# Mutations in a minibinder against a bacterial flavoprotein domain-containing protein

The target was a flavoprotein domain-containing protein from bacteria.

Target sequence: MRFDKFSFGFLQIDGSTYEHDVVIDHGEIRKRKKRPLSVEEDIPWKCHRLVVGTGAYGKLPVMKEVRRKAERHKVKLVILPTIKAIKALQQGSEDTNAILHVTC

Starting binder sequence: SEVREILLKIKKKLNKEDFLVFLAILGHEAKGVPFDFNLSLEENFEEFVKYFSKYSVKELKEMLKNLLVFVENAFPSEEKKRFKELVKEVLQ

Modelled complex:
């Protein structure tokens, strides 16, 4: 998986453009709605590490129950502004899923 | 150019990770300069300088003023004071 470009509301991965939030689950990309990240969402927990990109301005709320569930599932939860999250994914993605917010 | 000097001053005051976030936010104001992961940080900086050189210093300062509120959430808490002071200095 190759990250190409990022700006507000725009993410390019493997030549494909996404103008919405994405979930990366075992290398498969799907859309997510723009909402606070909560345990009620279909979060891809089957990984060693879950990287959450909180948007260009880092404003995506991540509910505290998400952190608790990550601990219970023994998932390393990494929460960063989206451009830093993508840099972290580029540096290593073994057994890693991601949730990337692309706006605020 | 004076635009380049302003952007370079900001670049020198931030660590690499925070400058990366700054470029992404500044690209939002430009809307036409996405961050390119196939380029180095320095190459991305030069692309941004080329783009923003079409704006006056006054326009760039106005963009930076408008971003001040939003950037405080994008930086670690210890860097927020330095960034706010830098933006205030630049806006003089």
């Amino acid at each position: 998986m190759r990250f190409d470009k990022f700006s507000f509301g725009f993410l390019q991965i493997d030549g494909s453009t996404y103008e919405h939030d994405v979930v990366i689950d075992h290398g498969e990309i799907r859309k997510r709605k723009k909402r606070p990240l909560s345990v009620e969402e279909d979060i891809p927990w089957k990984c060693h590490r879950l990287v959450v990109g909180t948007g260009a301005y880092g404003k995506l709320p991540v509910m505290k129950e998400v952190r608790r569930k990550a601990e219970r599932h023994k998932v390393k939860l990494v929460i960063l502004p989206t451009i830093k999250a993508i840099k972290a994914l580029q540096q290593g993605s073994e057994d890693t899923n991601a949730i990337l917010h692309v706006t605020c | 150019s004076e635009v380049r000097e302003i952007l370079l001053k900001i670049k020198k005051k931030l660590n690499k990770e925070d400058f990366l976030v700054f470029l992404a936010i500044l690209g939002h104001e430009a809307k036409g300069v996405p961050f390119d992961f196939n380029l180095s940080l320095e190459e991305n900086f030069e692309e941004f300088v080329k783009y923003f050189s079409k704006y006056s210093v006054k326009e760039l300062k106005e963009m930076l003023k408008n971003l001040l509120v939003f950037v405080e959430n994008a930086f670690p808490s210890e860097e927020k004071k330095r960034f706010k002071e830098l933006v205030k200095e630049v806006l003089q």

All structures and binding effects described here were predicted by computation, and none was measured.

Round 1. F37D ranked far below the starting design. In a binder loop, F37 had rested against the target's F3, D4, K5, F6, I83, I86, K87 and Q90, and its backbone had hydrogen-bonded to that of D4. With aspartate there, the binder could not be placed reliably on the target. A small, charged side chain probably could neither fill this largely hydrophobic site nor make up for the water it would shed on burial. F37 was retained.

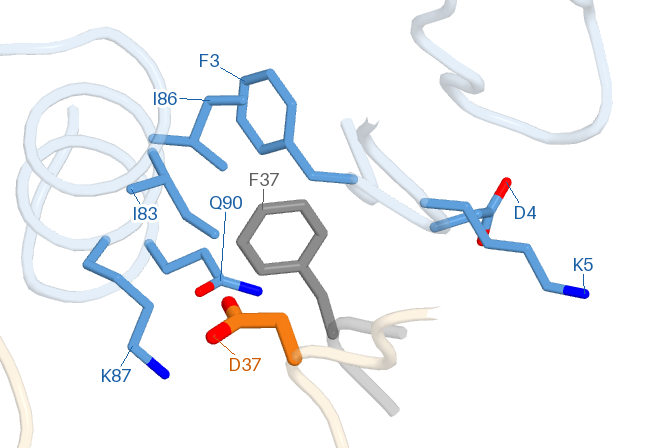
F37D, laid onto the earlier design's pose near target F3, D4, K5, I83, I86, K87 and Q90, with the old side chain gray, the new one orange and target residues blue. Dashes in these pictures mark polar contacts in a single prediction; some don't hold up in repeat predictions, and the text doesn't count them.

Round 2. I25A was predicted to strengthen binding. In the binder's second helix, I25 had packed against Y57 in a target loop, whereas alanine only grazed that ring. Binder A24 also lost its contact with target F6. Less contact does not in itself explain a gain, though the branched isoleucine may have crowded the tyrosine, and alanine suits a helix well. The variant became the best design so far.

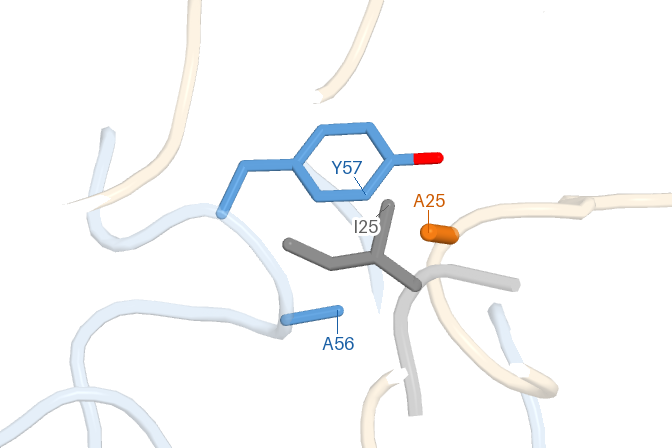
I25A beside target A56 and Y57.

Round 3. With V21I, computed binding went down. V21, also in the second helix, only brushed target I83 in the best design so far. Isoleucine reached target P81 and K84, and binder E17 gained a contact with K84 as well. These additions brought no benefit, perhaps because the extra bulk altered how the helix sat. Valine stayed.

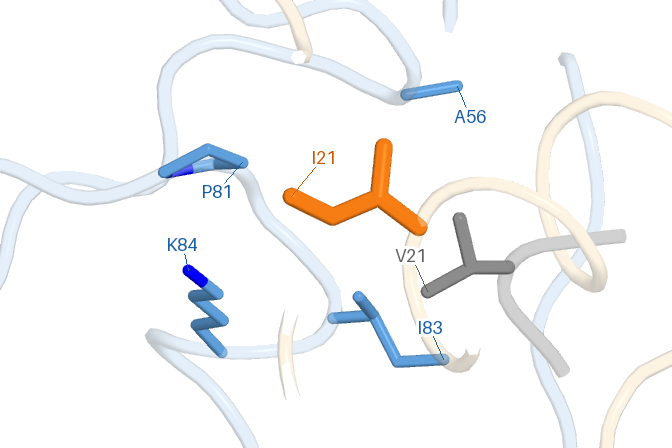
V21I among target A56, P81, I83 and K84.

Round 4. V21M ranked lower than the best design so far. In place of valine's light touch on target I83, the long, flexible methionine lay against target Y57 and P81, while binder E17 again met target K84. Two larger side chains of different shape had now both lost ground, which suggested limited room at this position. The mutation was dropped.

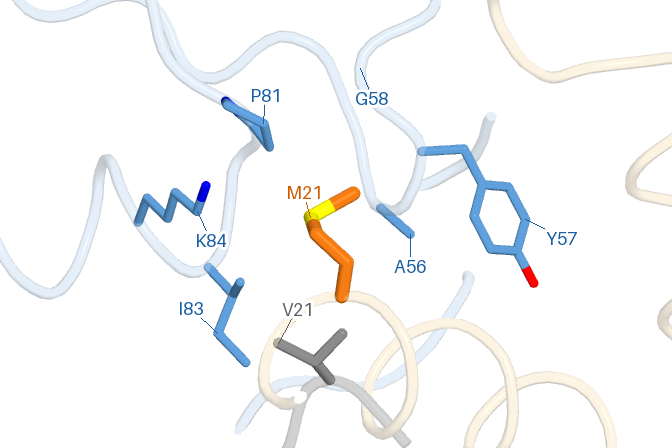
V21M with target A56, Y57, G58, P81, I83 and K84.

Round 5. Predicted affinity increased with G27T. The glycine, in the binder's second helix, had made no lasting contact with the target. Threonine packed against S7 on a target strand and hydrogen-bonded to the backbone of target F8, and binder A24 regained its contact with target F6. An exposed stretch of backbone offers polar partners, and a short side chain bearing both a hydroxyl and a methyl group seemed well matched to it. G27T was carried forward with I25A.

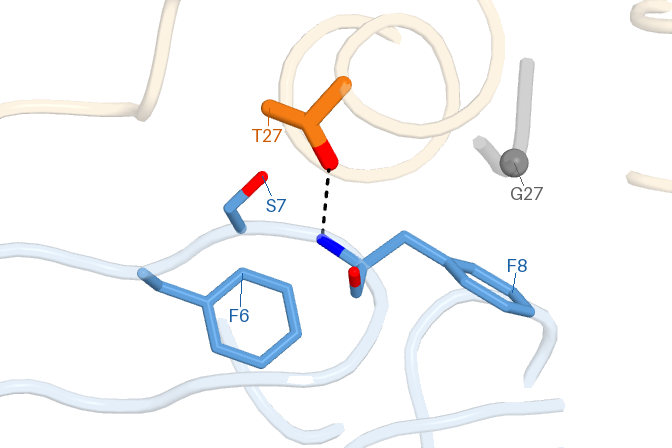
G27T near target F6, S7 and F8, with the old binder laid onto the new pose.

Round 6. V21T left computed binding about the same. In the design containing T27, V21 packed against target P81 and K84, while its threonine replacement only skimmed I83 and K84. Binder L20 picked up a contact with target K84, and binder H28 lost its hydrogen bond to target Y57. Threonine is close to valine in size and shape, so size appeared to matter more here than strict hydrophobicity. Valine was kept.

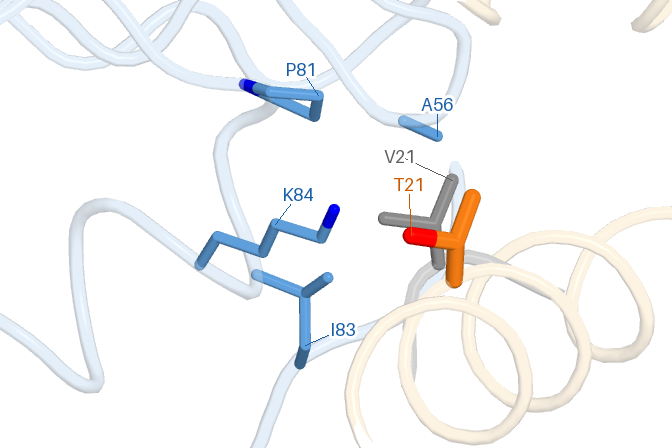
V21T among target A56, P81, I83 and K84.

Round 7. D18L made little difference to predicted affinity. D18, in the binder's second helix, had formed a salt bridge with target K84, and leucine found no steady partner. Elsewhere, binder F70 gained a contact with target C104. The salt bridge seemed dispensable, as surface ion pairs often are when water competes for both charges. The mutation was not adopted.

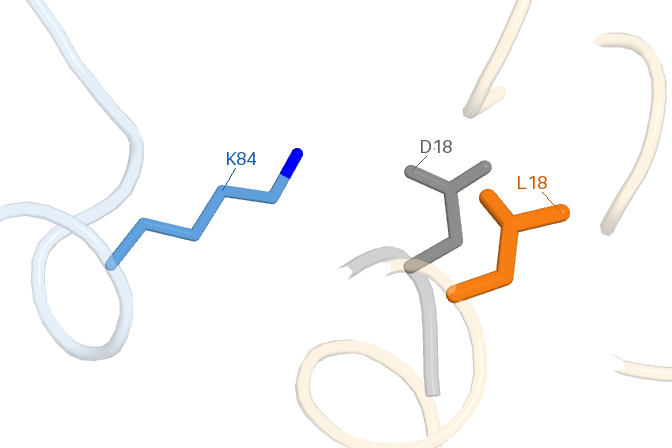
D18L and target K84.

Round 8. T27S was predicted to weaken binding. Serine only lightly touched target F6 and S7, losing threonine's packing on S7 and its hydrogen bond to the F8 backbone. The contact between binder A24 and target F6 went too. Since serine also has a hydroxyl, threonine's methyl group probably helped both to fill the space and to orient the hydroxyl. T27 remained.

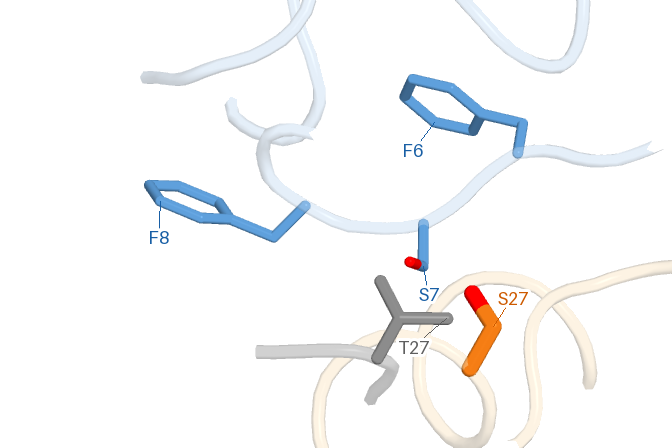
T27S beside target F6, S7 and F8.

Round 9. Computed binding fell sharply with F35S. In the binder loop, F35 had packed on target I83 and shared a backbone hydrogen bond with target F6. The serine variant had no dependable bound arrangement. Serine can make the same backbone bond, so the likely loss was the ring, which covered a hydrophobic side chain and may have held the loop in shape. F35 was retained.

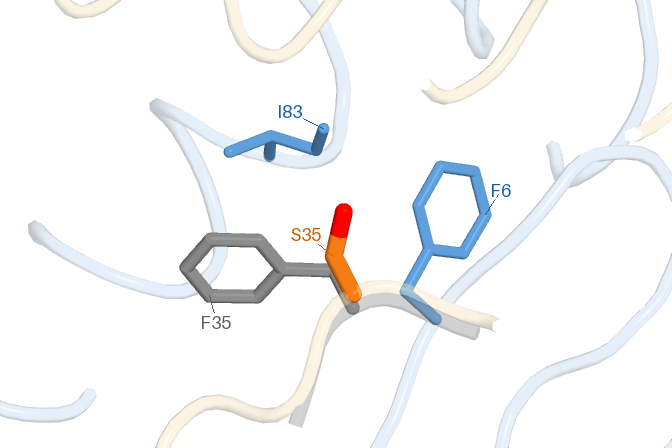
F35S near target F6 and I83.

Round 10. F70N ranked higher than the best design so far. This position, in the binder's fourth helix, packed against target Y57 both before and after the mutation, so the contacts did not explain the gain. A smaller, polar side chain may have left the tyrosine more room or better suited a partly exposed location. F70N was carried forward, joining I25A and G27T.

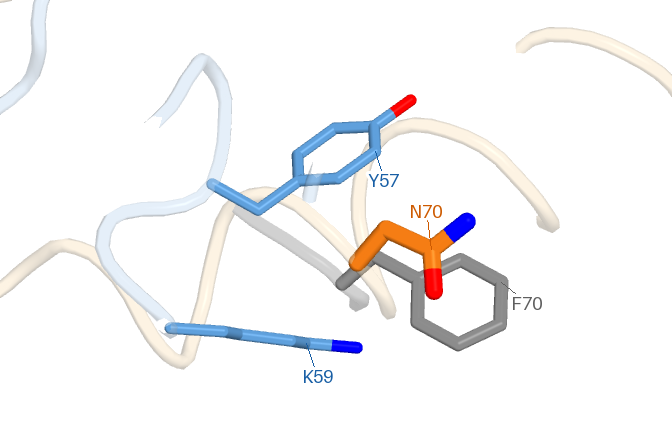
F70N with target Y57 and K59.

Round 11. F37D, now made on the design carrying I25A+G27T+F70N, ranked far lower. Phenylalanine had still occupied the site between the target's F3 to F6 segment and its helix residues I83, I86, K87 and Q90, with a backbone bond to D4. As in round 1, aspartate left the binder without a reliable placement. Gains elsewhere apparently could not replace this anchor, and F37 stayed.

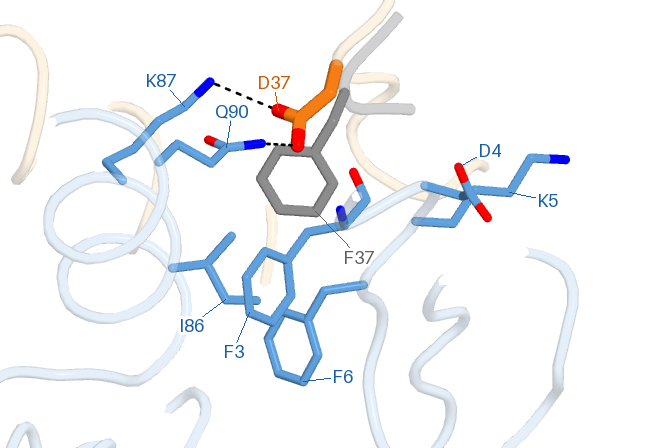
F37D with target F3, D4, K5, F6, I86, K87 and Q90.

Round 12. Predicted affinity was essentially unchanged by L20M. From the binder's second helix, methionine packed on target I83 and K87 just as leucine had. Binder V21 gained a contact with target I83, and binder F37 lost one with target Q90. Either nonpolar side chain seemed able to cover the isoleucine and the hydrocarbon stem of the lysine. Leucine was kept.

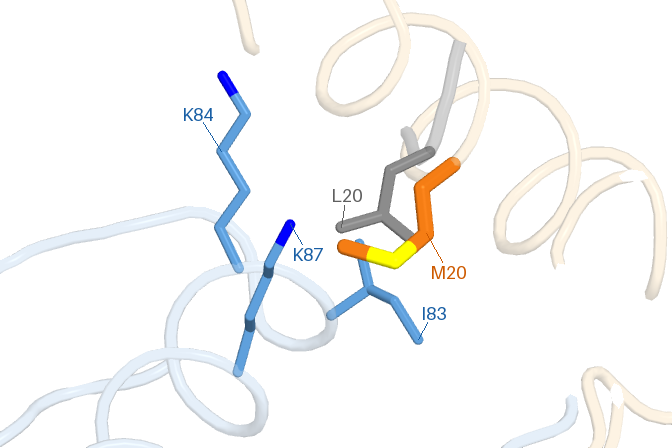
L20M against target I83, K84 and K87.

Round 13. T27M caused a large decrease in predicted affinity. Methionine made no stable contact with the target, giving up both the packing on S7 and the hydrogen bond to the F8 backbone. Binder A24 parted from target F6 and binder H28 lost its hydrogen bond to target Y57, although binder F35 gained a contact with target K87. The long side chain, lacking a hydroxyl, probably fitted poorly and disturbed its neighbors. It was not carried forward.

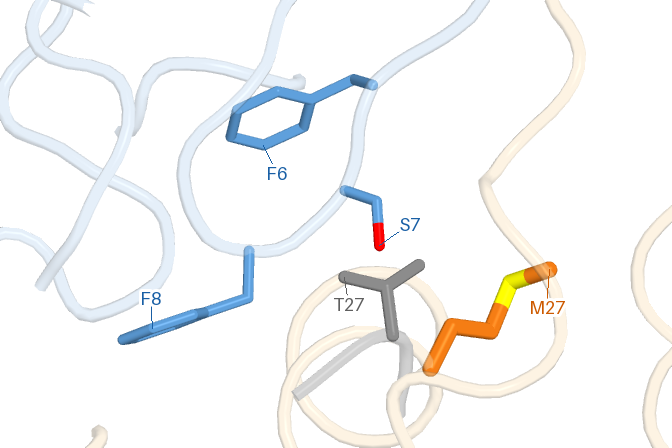
T27M beside target F6, S7 and F8.

Round 14. D36N ranked about level with the best design so far. Lying between F35 and F37 in the binder loop, aspartate and asparagine both packed against target K5. Removing the negative charge beside a lysine had no evident cost, suggesting that this contact owed little to charge attraction. D36 remained.

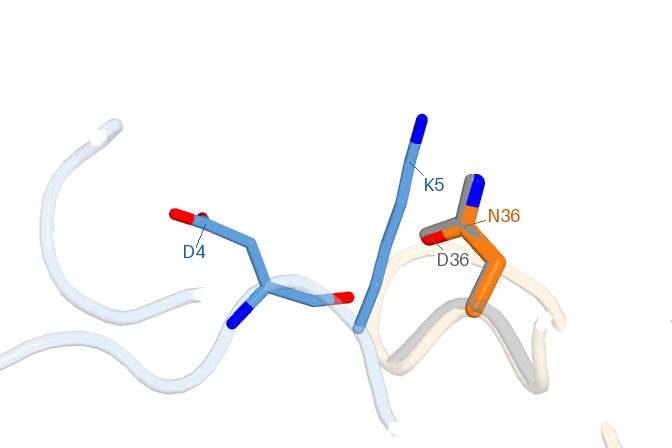
D36N near target D4 and K5.

Round 15. With L67I, computed binding hardly moved. Leucine and isoleucine, in the binder's fourth helix, each made only glancing contact with target Y57, and binder F37 lost its contact with target Q90. Exchanging hydrophobic side chains of equal size at the edge of the interface seemed to matter little. L67 was kept.

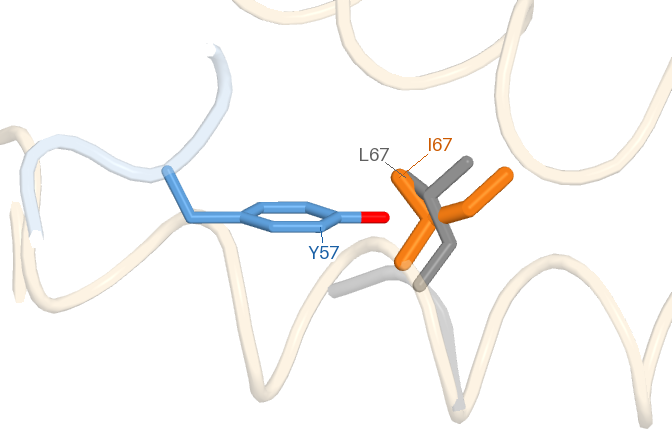
L67I and target Y57.

Round 16. E17D had no clear effect on predicted affinity. In the binder's second helix, glutamate had only grazed target K84, while the shorter aspartate packed against it. The charge was preserved and the closer contact brought no advantage, consistent with the modest role for K84 suggested by round 7. The mutation was set aside.

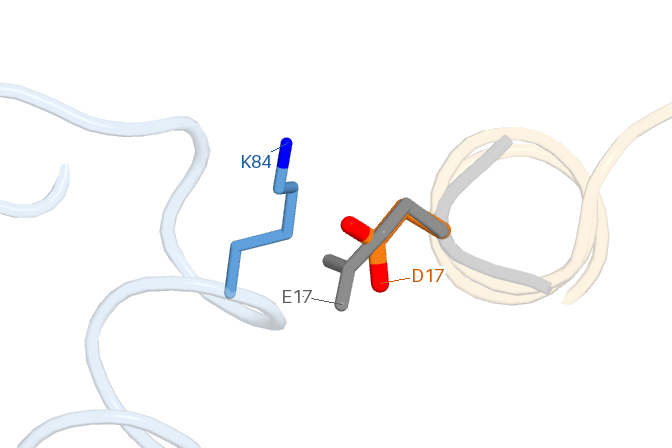
E17D and target K84.

Round 17. P76E left the ranking about where it was. Neither proline nor glutamate at this binder loop position had a persistent contact with the target. The added charge and backbone freedom presumably lay too far from the interface to influence it. P76 stayed.

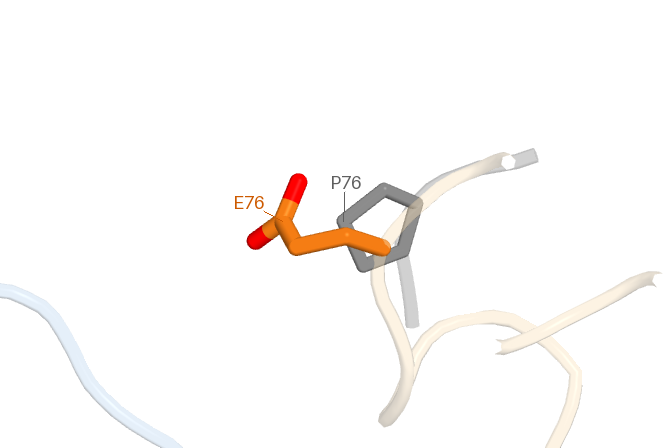
P76E, with no target residue close enough to be drawn.

Round 18. T27V was predicted to weaken binding greatly. Valine still packed on target S7, but it could not hydrogen-bond to the F8 backbone. Binder A24 lost its contact with target F6, and binder F35 gained one with target K87. Valine has nearly threonine's shape, with a methyl in place of the hydroxyl, so this comparison pointed most directly to the importance of the hydrogen bond. Threonine was retained.

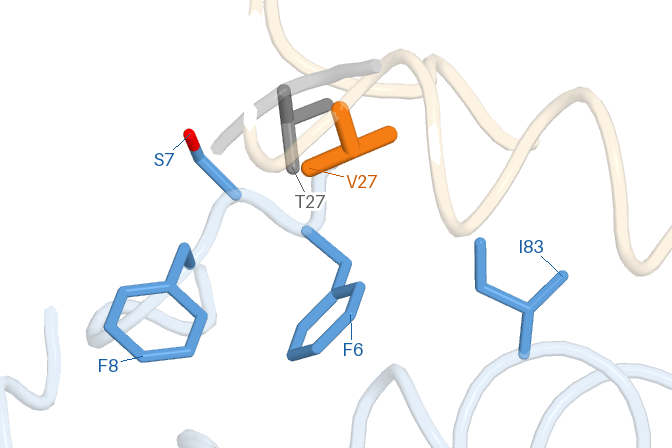
T27V with target F6, S7, F8 and I83.

The best design overall carried I25A+G27T+F70N. It ranked far higher than the starting design, and its interface was predicted with confidence.

Final binder sequence: SEVREILLKIKKKLNKEDFLVFLAALTHEAKGVPFDFNLSLEENFEEFVKYFSKYSVKELKEMLKNLLVNVENAFPSEEKKRFKELVKEVLQ

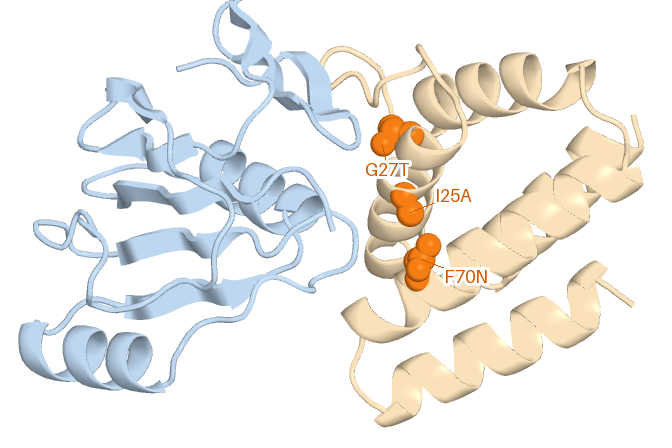
The whole final complex, with the target pale blue, the binder pale orange and the side chains that differ from the start as orange spheres.

For this target, the predictions favored a binder anchored by an aromatic loop. Binder F37 filled the site between the target's F3 to F6 segment and the helix bearing I83, while F35 covered I83. Their backbones paired with target D4 and F6, respectively. Both positions appeared to need a large hydrophobic side chain, although only aspartate at 37 and serine at 35 were tested, and each was strongly disfavored.

At binder position 27, the predictions favored threonine, which combined packing on target S7 with a hydrogen bond to the F8 backbone. Glycine and serine ranked lower, and the hydrophobic valine and methionine far lower. Around target Y57, smaller side chains were preferred, namely alanine at binder position 25 and asparagine at 70. Binder H28 hydrogen-bonded to that tyrosine, V71 and A74 packed against it, and A24 lay on target F6 and I83, but these residues were never varied.

Binder position 21 was best kept compact, with valine or threonine, and position 20 accepted leucine or methionine. The mutations at 17, 18, 36, 67 and 76 made little difference, including those that removed a negative charge near a target lysine. The predictions thus argued against removing either loop ring, replacing the threonine at 27, or adding bulk at 21, 25 or 70 simply to touch more of the target.